The target is a DUF86 domain-containing protein from a Planctomycetota bacterium.

Target sequence: MNRALLAQKLAQIATCLEEMEPLLGTRLAEFRSTPGHFRLAERDVQLTVDSAVDVNNHLILEAGRQPPETYFDTFLALAQLGALSQALARKLARTTGLRNRIVHEYETVDLGVLHGALREFVRGYRQYIRAVRRRVGI

Starting minibinder sequence: MMTAEELLRKLFDLIEQSSSNDSASFDQFTPDEQRQLVRKLKRLDDDFDAFDRFVEEQSGGDSPESRERARDILSWLLFFVKASLAKRLQ

Structure prediction before any mutation:
Amino acid sequence: MNRALLAQKLAQIATCLEEMEPLLGTRLAEFRSTPGHFRLAERDVQLTVDSAVDVNNHLILEAGRQPPETYFDTFLALAQLGALSQALARKLARTTGLRNRIVHEYETVDLGVLHGALREFVRGYRQYIRAVRRRVGI
Amino acid sequence: MMTAEELLRKLFDLIEQSSSNDSASFDQFTPDEQRQLVRKLKRLDDDFDAFDRFVEEQSGGDSPESRERARDILSWLLFFVKASLAKRLQ
């Protein structure tokens, strides 16, 4: 198990969540009118999901299993391994849809949806960090 | 009168065909239909077997790419409903 790599990826996620925390208190009108806010949110959502999938794939390989082909399924696999609860894994798996929409459709991303998703996103990935750190001992 | 399932299929098709205006697609429904959609989507959020079954039906089971696209659309709809509730249906 490469504990240094896992710690680095979890620290990247934690930094993204810290950067998004001030945005949770913003009103939608301010968020829509402030490119620094919504551009930061888009970047940090993408980086959080991508870093978590890297962690997922590492843990799946360490358990002697083949990583699934989709980001979505890597979260479900962590629940099968006991690293995440089923409820948390299912919620986090759906964040891959938010990430995919951001990556593919910059000009069509609904900022109201992005803004409305941030609180649960940040909460869910804080739970993810705690669960993975406990599983790995870091 | 359309069932919640039929309403969701209609909304899903509108989102899949529309490239840029999710809010306008949702606004085509009456307030009562919007409430049915919200309740249906909340149940799919809580019942993963139902979520997965809907994805399989909408993808037609053609390919992994088709199933992933349907998962993305349905997941996006769950986020969209939460945002729309904060703005419109409270």

All structures and effects on binding described here are computed, not measured.

The first mutant of the binder combines F51L and D72A. F51 lies against target F72 and R94, while D72 touches target G97 and hydrogen-bonds to N100. The mutant is predicted to bind far more weakly than the starting design, which remains the running best. No reliable complex emerges, so the loss cannot be traced to either mutation.

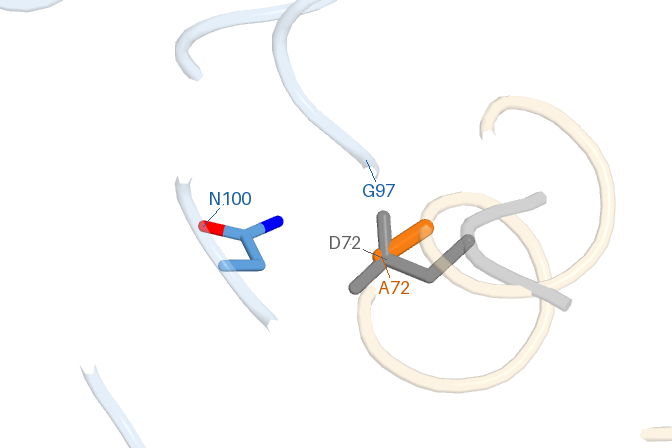
D72A near target G97 and N100, with the old side chain in gray, the new one in orange and target residues in blue. Here and below, any dashes link polar atoms that lie close in one sampled model; the discussion ignores those that don't recur across predictions.

F51Q and L78E replace the same phenylalanine and a leucine resting on target R94. This pair is inferior by the score. E78 still meets R94, but Q51 only grazes target R90, and the binder loses backbone hydrogen bonds to R94. Polar side chains may cover this patch less well, despite a new salt bridge from binder D52 to R90.

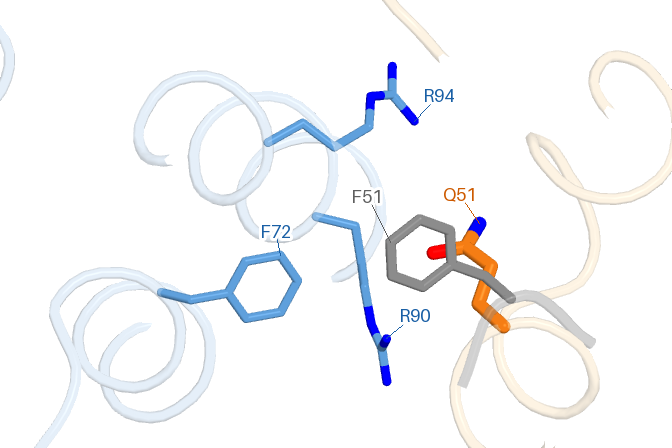
F51Q with target F72, R90 and R94.

F48K and A83R put positive charges where F48 contacts target F72, L76 and R90 and where A83 brushes target G112 and V113. The result is a much poorer predicted binder, with no dependable placement on the target. Charges plausibly suit these largely nonpolar surfaces badly, though the two effects are not separated.

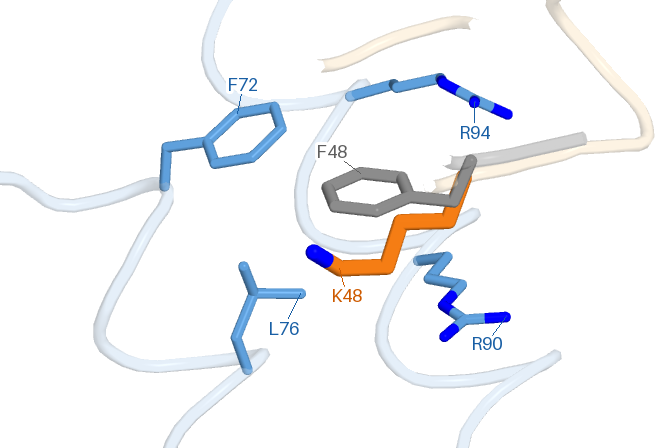
F48K, overlaid on the earlier design's pose, with target F72, L76, R90 and R94.

F79V shrinks a binder side chain seated among target R94, T95, L98 and A117. Predicted binding is weaker. V79 contacts target V113 instead, suggesting that valine is too short to fill the site the ring occupies.

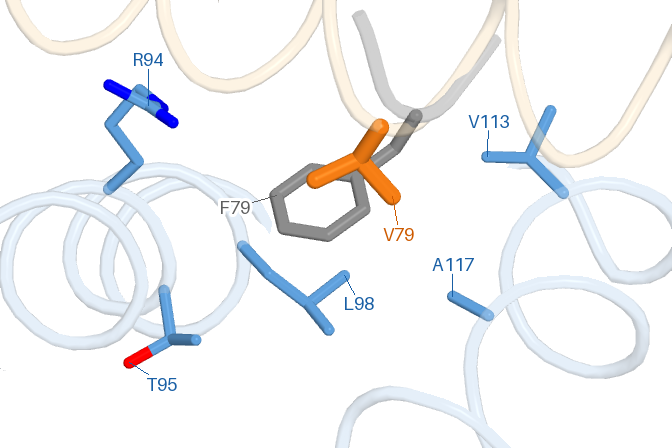
F79V with target R94, T95, L98, V113 and A117.

F79M places a longer, flexible side chain in the same site. It is inferior to the running best by the score. M79 retains target T95 and L98 but not R94 or A117, so the breadth of the ring probably matters as well as its hydrophobicity.

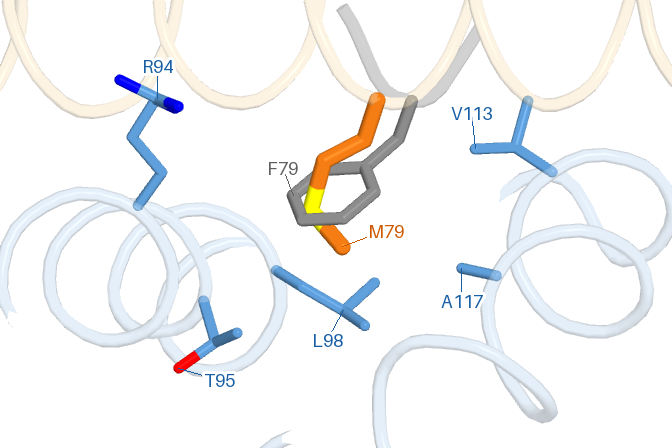
F79M with target R94, T95, L98, V113 and A117.

S20T alters a binder loop residue that has no stable contact with the target. Predicted binding is essentially unchanged, and the mutation is not kept. T20 likewise finds no lasting partner.

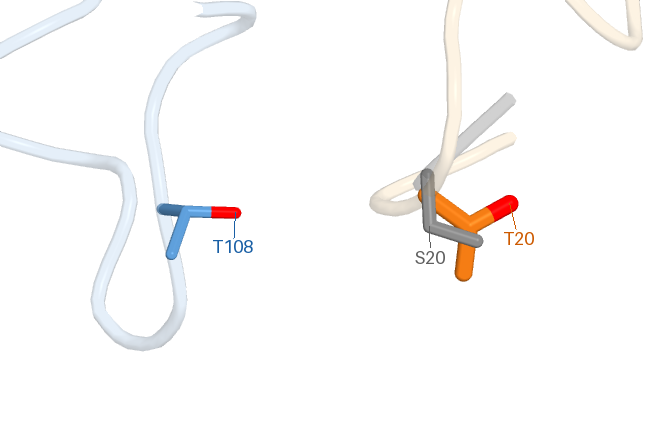
S20T near target T108.

I15V and W76Y come together. I15 only skims target R101, whereas W76 lies against target L98, R101, D110 and V113. The mutant is predicted to bind more tightly and becomes the running best. Y76 keeps L98, R101 and V113, adds target V109 and hydrogen-bonds to the D110 backbone. V15 remains peripheral, but the backbones of binder S18 and S19 gain hydrogen bonds to target R101 and T108, respectively. Tyrosine may help by combining aromatic packing with a polar anchor, although the comparison does not isolate it.

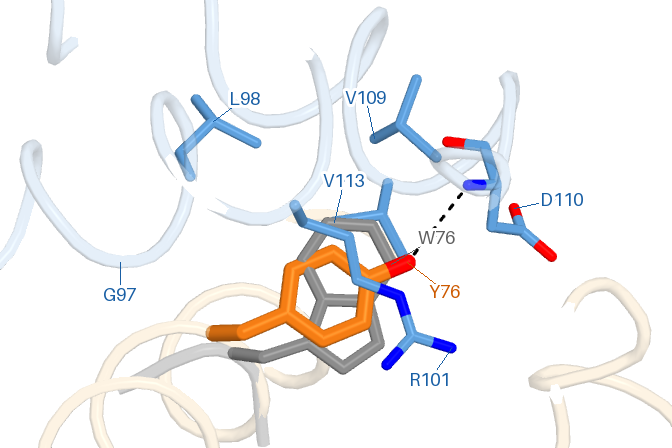
W76Y with target G97, L98, R101, V109, D110 and V113.

L78V shortens the binder leucine that rests on target R94. It is superior by the score and is carried forward. V78 still touches R94, while binder R71 gains a hydrogen bond to target T70, and binder K82 and Q90 reach target G116 and R27, respectively. The smaller nonpolar side chain may let its helix settle more favorably.

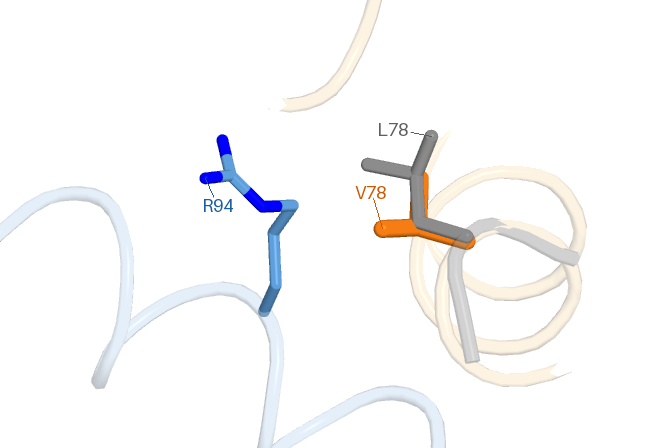
L78V beside target R94.

D22A and F48P replace an aspartate salt-bridged to target R101 and a ring that now contacts target F72 and R90. The mutant is predicted to bind far more weakly. The binder shifts, A22 merely brushes target D110 and V113, and P48 keeps only R90. Loss of the charge pair, loss of the ring and proline's strain on a helix could all contribute.

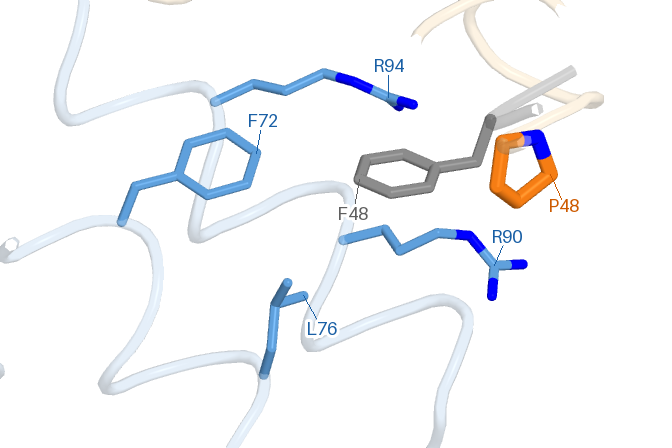
F48P with target F72, L76, R90 and R94.

Y76W and V78L restore two starting residues, replacing the tyrosine bonded to the target D110 backbone and the valine on target R94. By the score, this mutant is far inferior. Packing at both positions persists, but the D110 hydrogen bond disappears, as do contacts with target T70, E107 and G116. Since V15 is still present, I15V alone appears unable to account for the earlier gains.

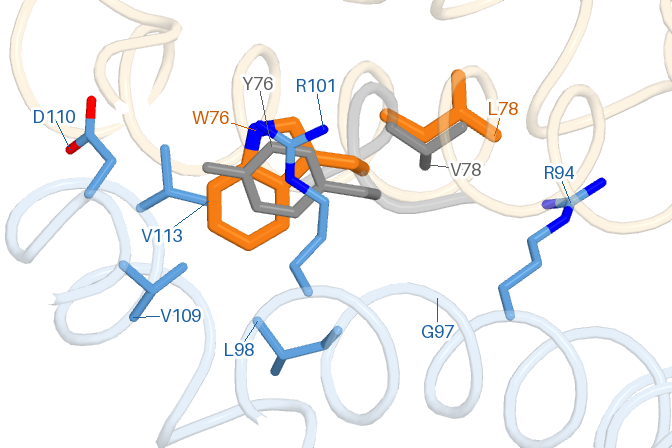
Y76W and V78L with target R94, L98, R101, V109, D110 and V113.

D22A is next paired with K82E. D22 forms a salt bridge with target R101, and K82 forms one with target E120 while touching G116. The outcome is a much poorer predicted binder. In a shifted pose, the A22 backbone hydrogen-bonds to target D110 and E82 has no stable partner. Repulsion from E120 may compound the loss of both bridges.

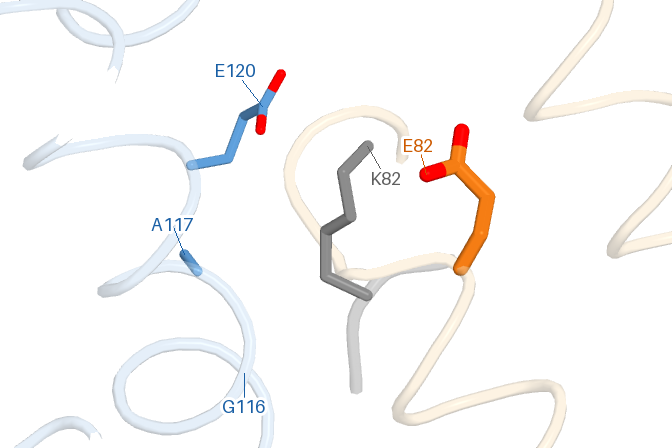
K82E with target G116, A117 and E120.

D22A and F48A truncate the binder's partners for target R101 and for target F72 and R90. Binding is predicted to be weaker. The binder moves, A22 makes no lasting contact and A48 retains only R90. The penalty is smaller than with D22A and F48P, which suggests that proline carries a cost beyond removing the ring.

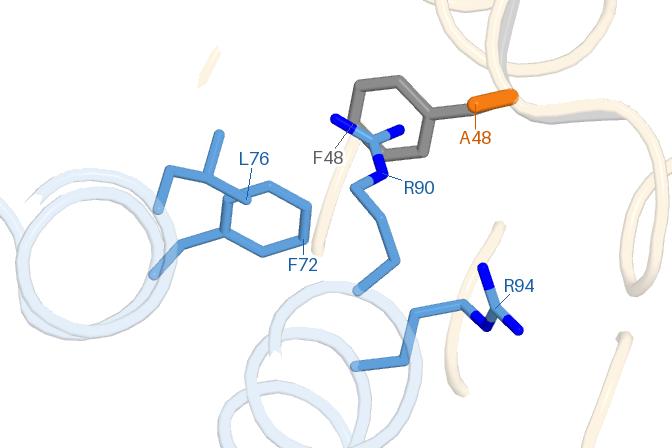
F48A with target F72, L76, R90 and R94.

S19K changes a binder loop serine that lightly touches target Y106, E107 and T108. The mutant is about level by the score and is not adopted. K19 hydrogen-bonds to T108 through its backbone, which probably makes the choice of side chain unimportant.

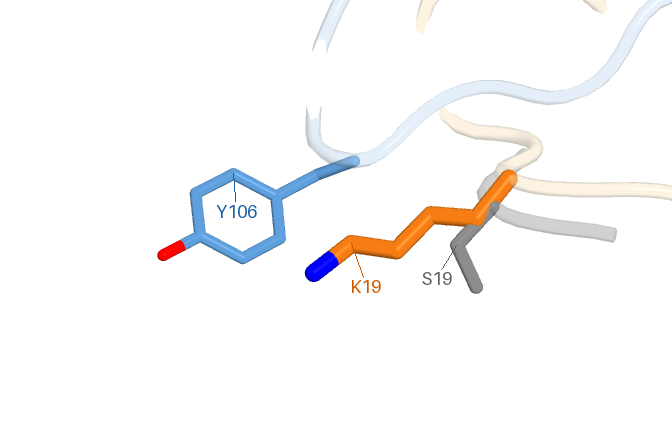
S19K near target Y106.

D45S and R69I remove two binder charges. D45 forms salt bridges with target K91 and R94, and R69 pairs with target E107 while lying near the like-charged R101. Predicted binding hardly changes, so the running best stands. S45 preserves a backbone hydrogen bond to R94, and I69 loses touch with the target. These bridges may add little, or relief of the repulsion may offset their loss.

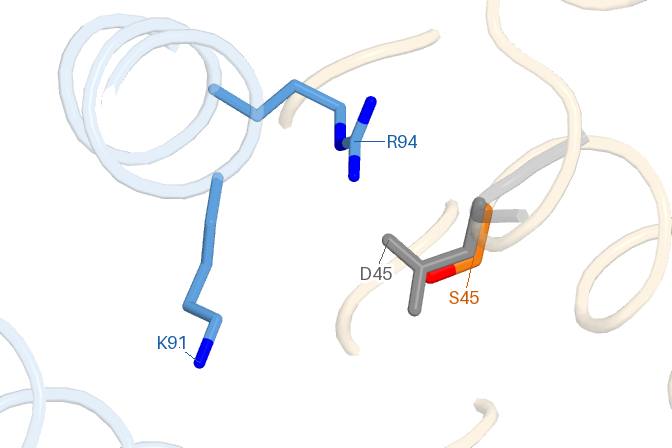
D45S with target K91 and R94.

F79Y adds a hydroxyl to the ring among target R94, T95, L98 and A117, and the accompanying Q90I replaces a glutamine that contacts target R27 and L28. The pair is far inferior by the score. In a displaced binder, Y79 leaves L98 and A117, touches target K91 and hydrogen-bonds to the target E120 backbone. I90 is disengaged, and binder Y76 loses its bond to target D110. The nonpolar site may not accommodate a hydroxyl, though Q90I could share the cost.

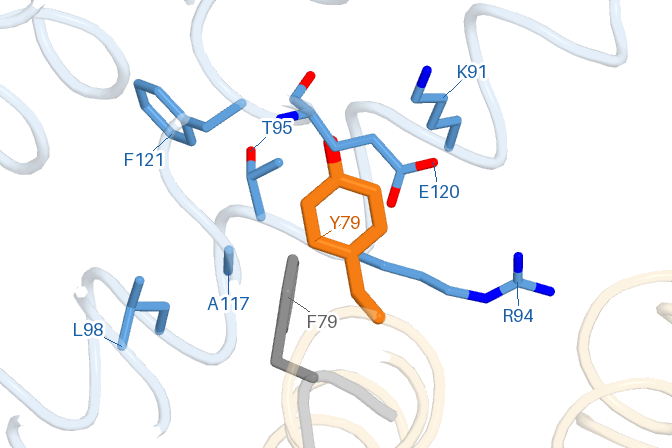
F79Y with target K91, R94, T95, L98, A117, E120 and F121.

F51L and K82H change the ring on target R94 and the lysine on target G116 and E120. This gives a poorer predicted binder. L51 makes no persistent contact, and H82 touches E120 without a salt bridge. Leucine may lack the necessary reach, although F51L is not tested alone.

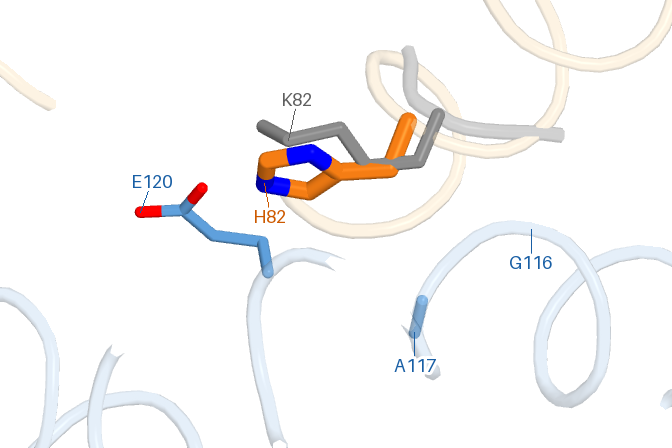
K82H with target G116, A117 and E120.

D72S and K82M replace the aspartate hydrogen-bonded to target N100 and the lysine paired with target E120. The mutant is predicted to bind more tightly, and both mutations join the running best. S72 keeps the N100 bond, while M82 lies against target A117 and E120. Neither charge seems essential: serine supplies the polar contact, and methionine may exchange a salt bridge for useful packing. Their separate contributions are unknown.

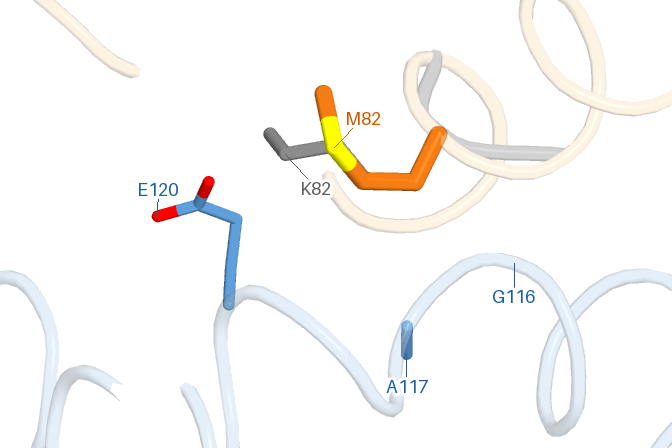
K82M with target G116, A117 and E120.

S20K and F48P alter a serine that grazes target T108 and the ring on target F72 and R90. The combination is inferior by the score. K20 reaches target E105 and T108, but P48 holds only R90, and the binder shifts, breaking the bonds from its V15, S18 and D22 to target R101. As in the earlier mutants at position 48, losing the ring is a likely contributor.

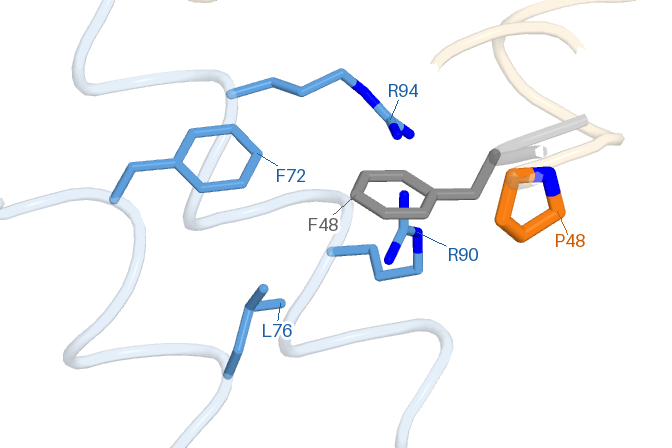
F48P, from the mutant also carrying S20K, with target F72, L76, R90 and R94.

The best design overall carries I15V, D72S, W76Y, L78V and K82M. It is a far better predicted binder than the starting design, and its interface is modelled with confidence.

Final sequence: MMTAEELLRKLFDLVEQSSSNDSASFDQFTPDEQRQLVRKLKRLDDDFDAFDRFVEEQSGGDSPESRERARSILSYLVFFVMASLAKRLQ

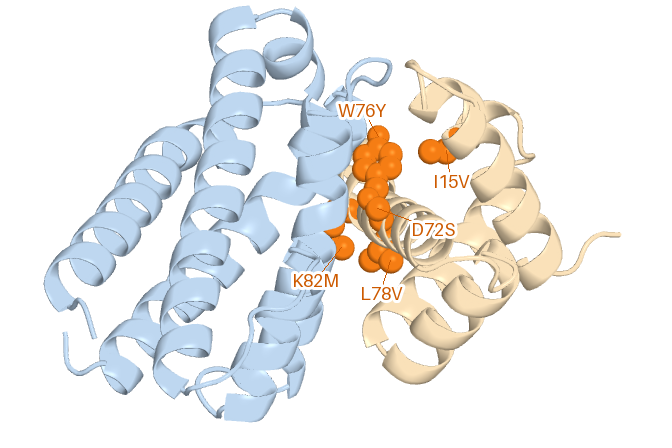
The final complex, with the target in pale blue, the binder in pale orange and side chains that differ from the start as orange spheres.

The predictions favor a binder helix that lays two aromatic rings on the target surface around L98. At binder position 79 they prefer phenylalanine, spanning target R94, T95, L98 and A117. At position 76 the better designs have tyrosine, which also bonds to the target D110 backbone. Around these, they favor a compact valine at 78 and, as a pair, a small hydrogen-bonding serine at 72 and a nonpolar methionine at 82. Binder F48 and F51 cover target F72, R90 and R94, and binder D22 pairs with target R101. Every mutant altering one of these three fares worse, although each also carries another mutation.

The predictions disfavor smaller, nonaromatic residues at binder position 79 and, on the evidence of double mutants, tyrosine at 79, glutamate at 78 or 82, and lysine or proline at 48. The loop mutations S19K and S20T, and the joint removal of charge at 45 and 69, are tolerated but bring no predicted gain.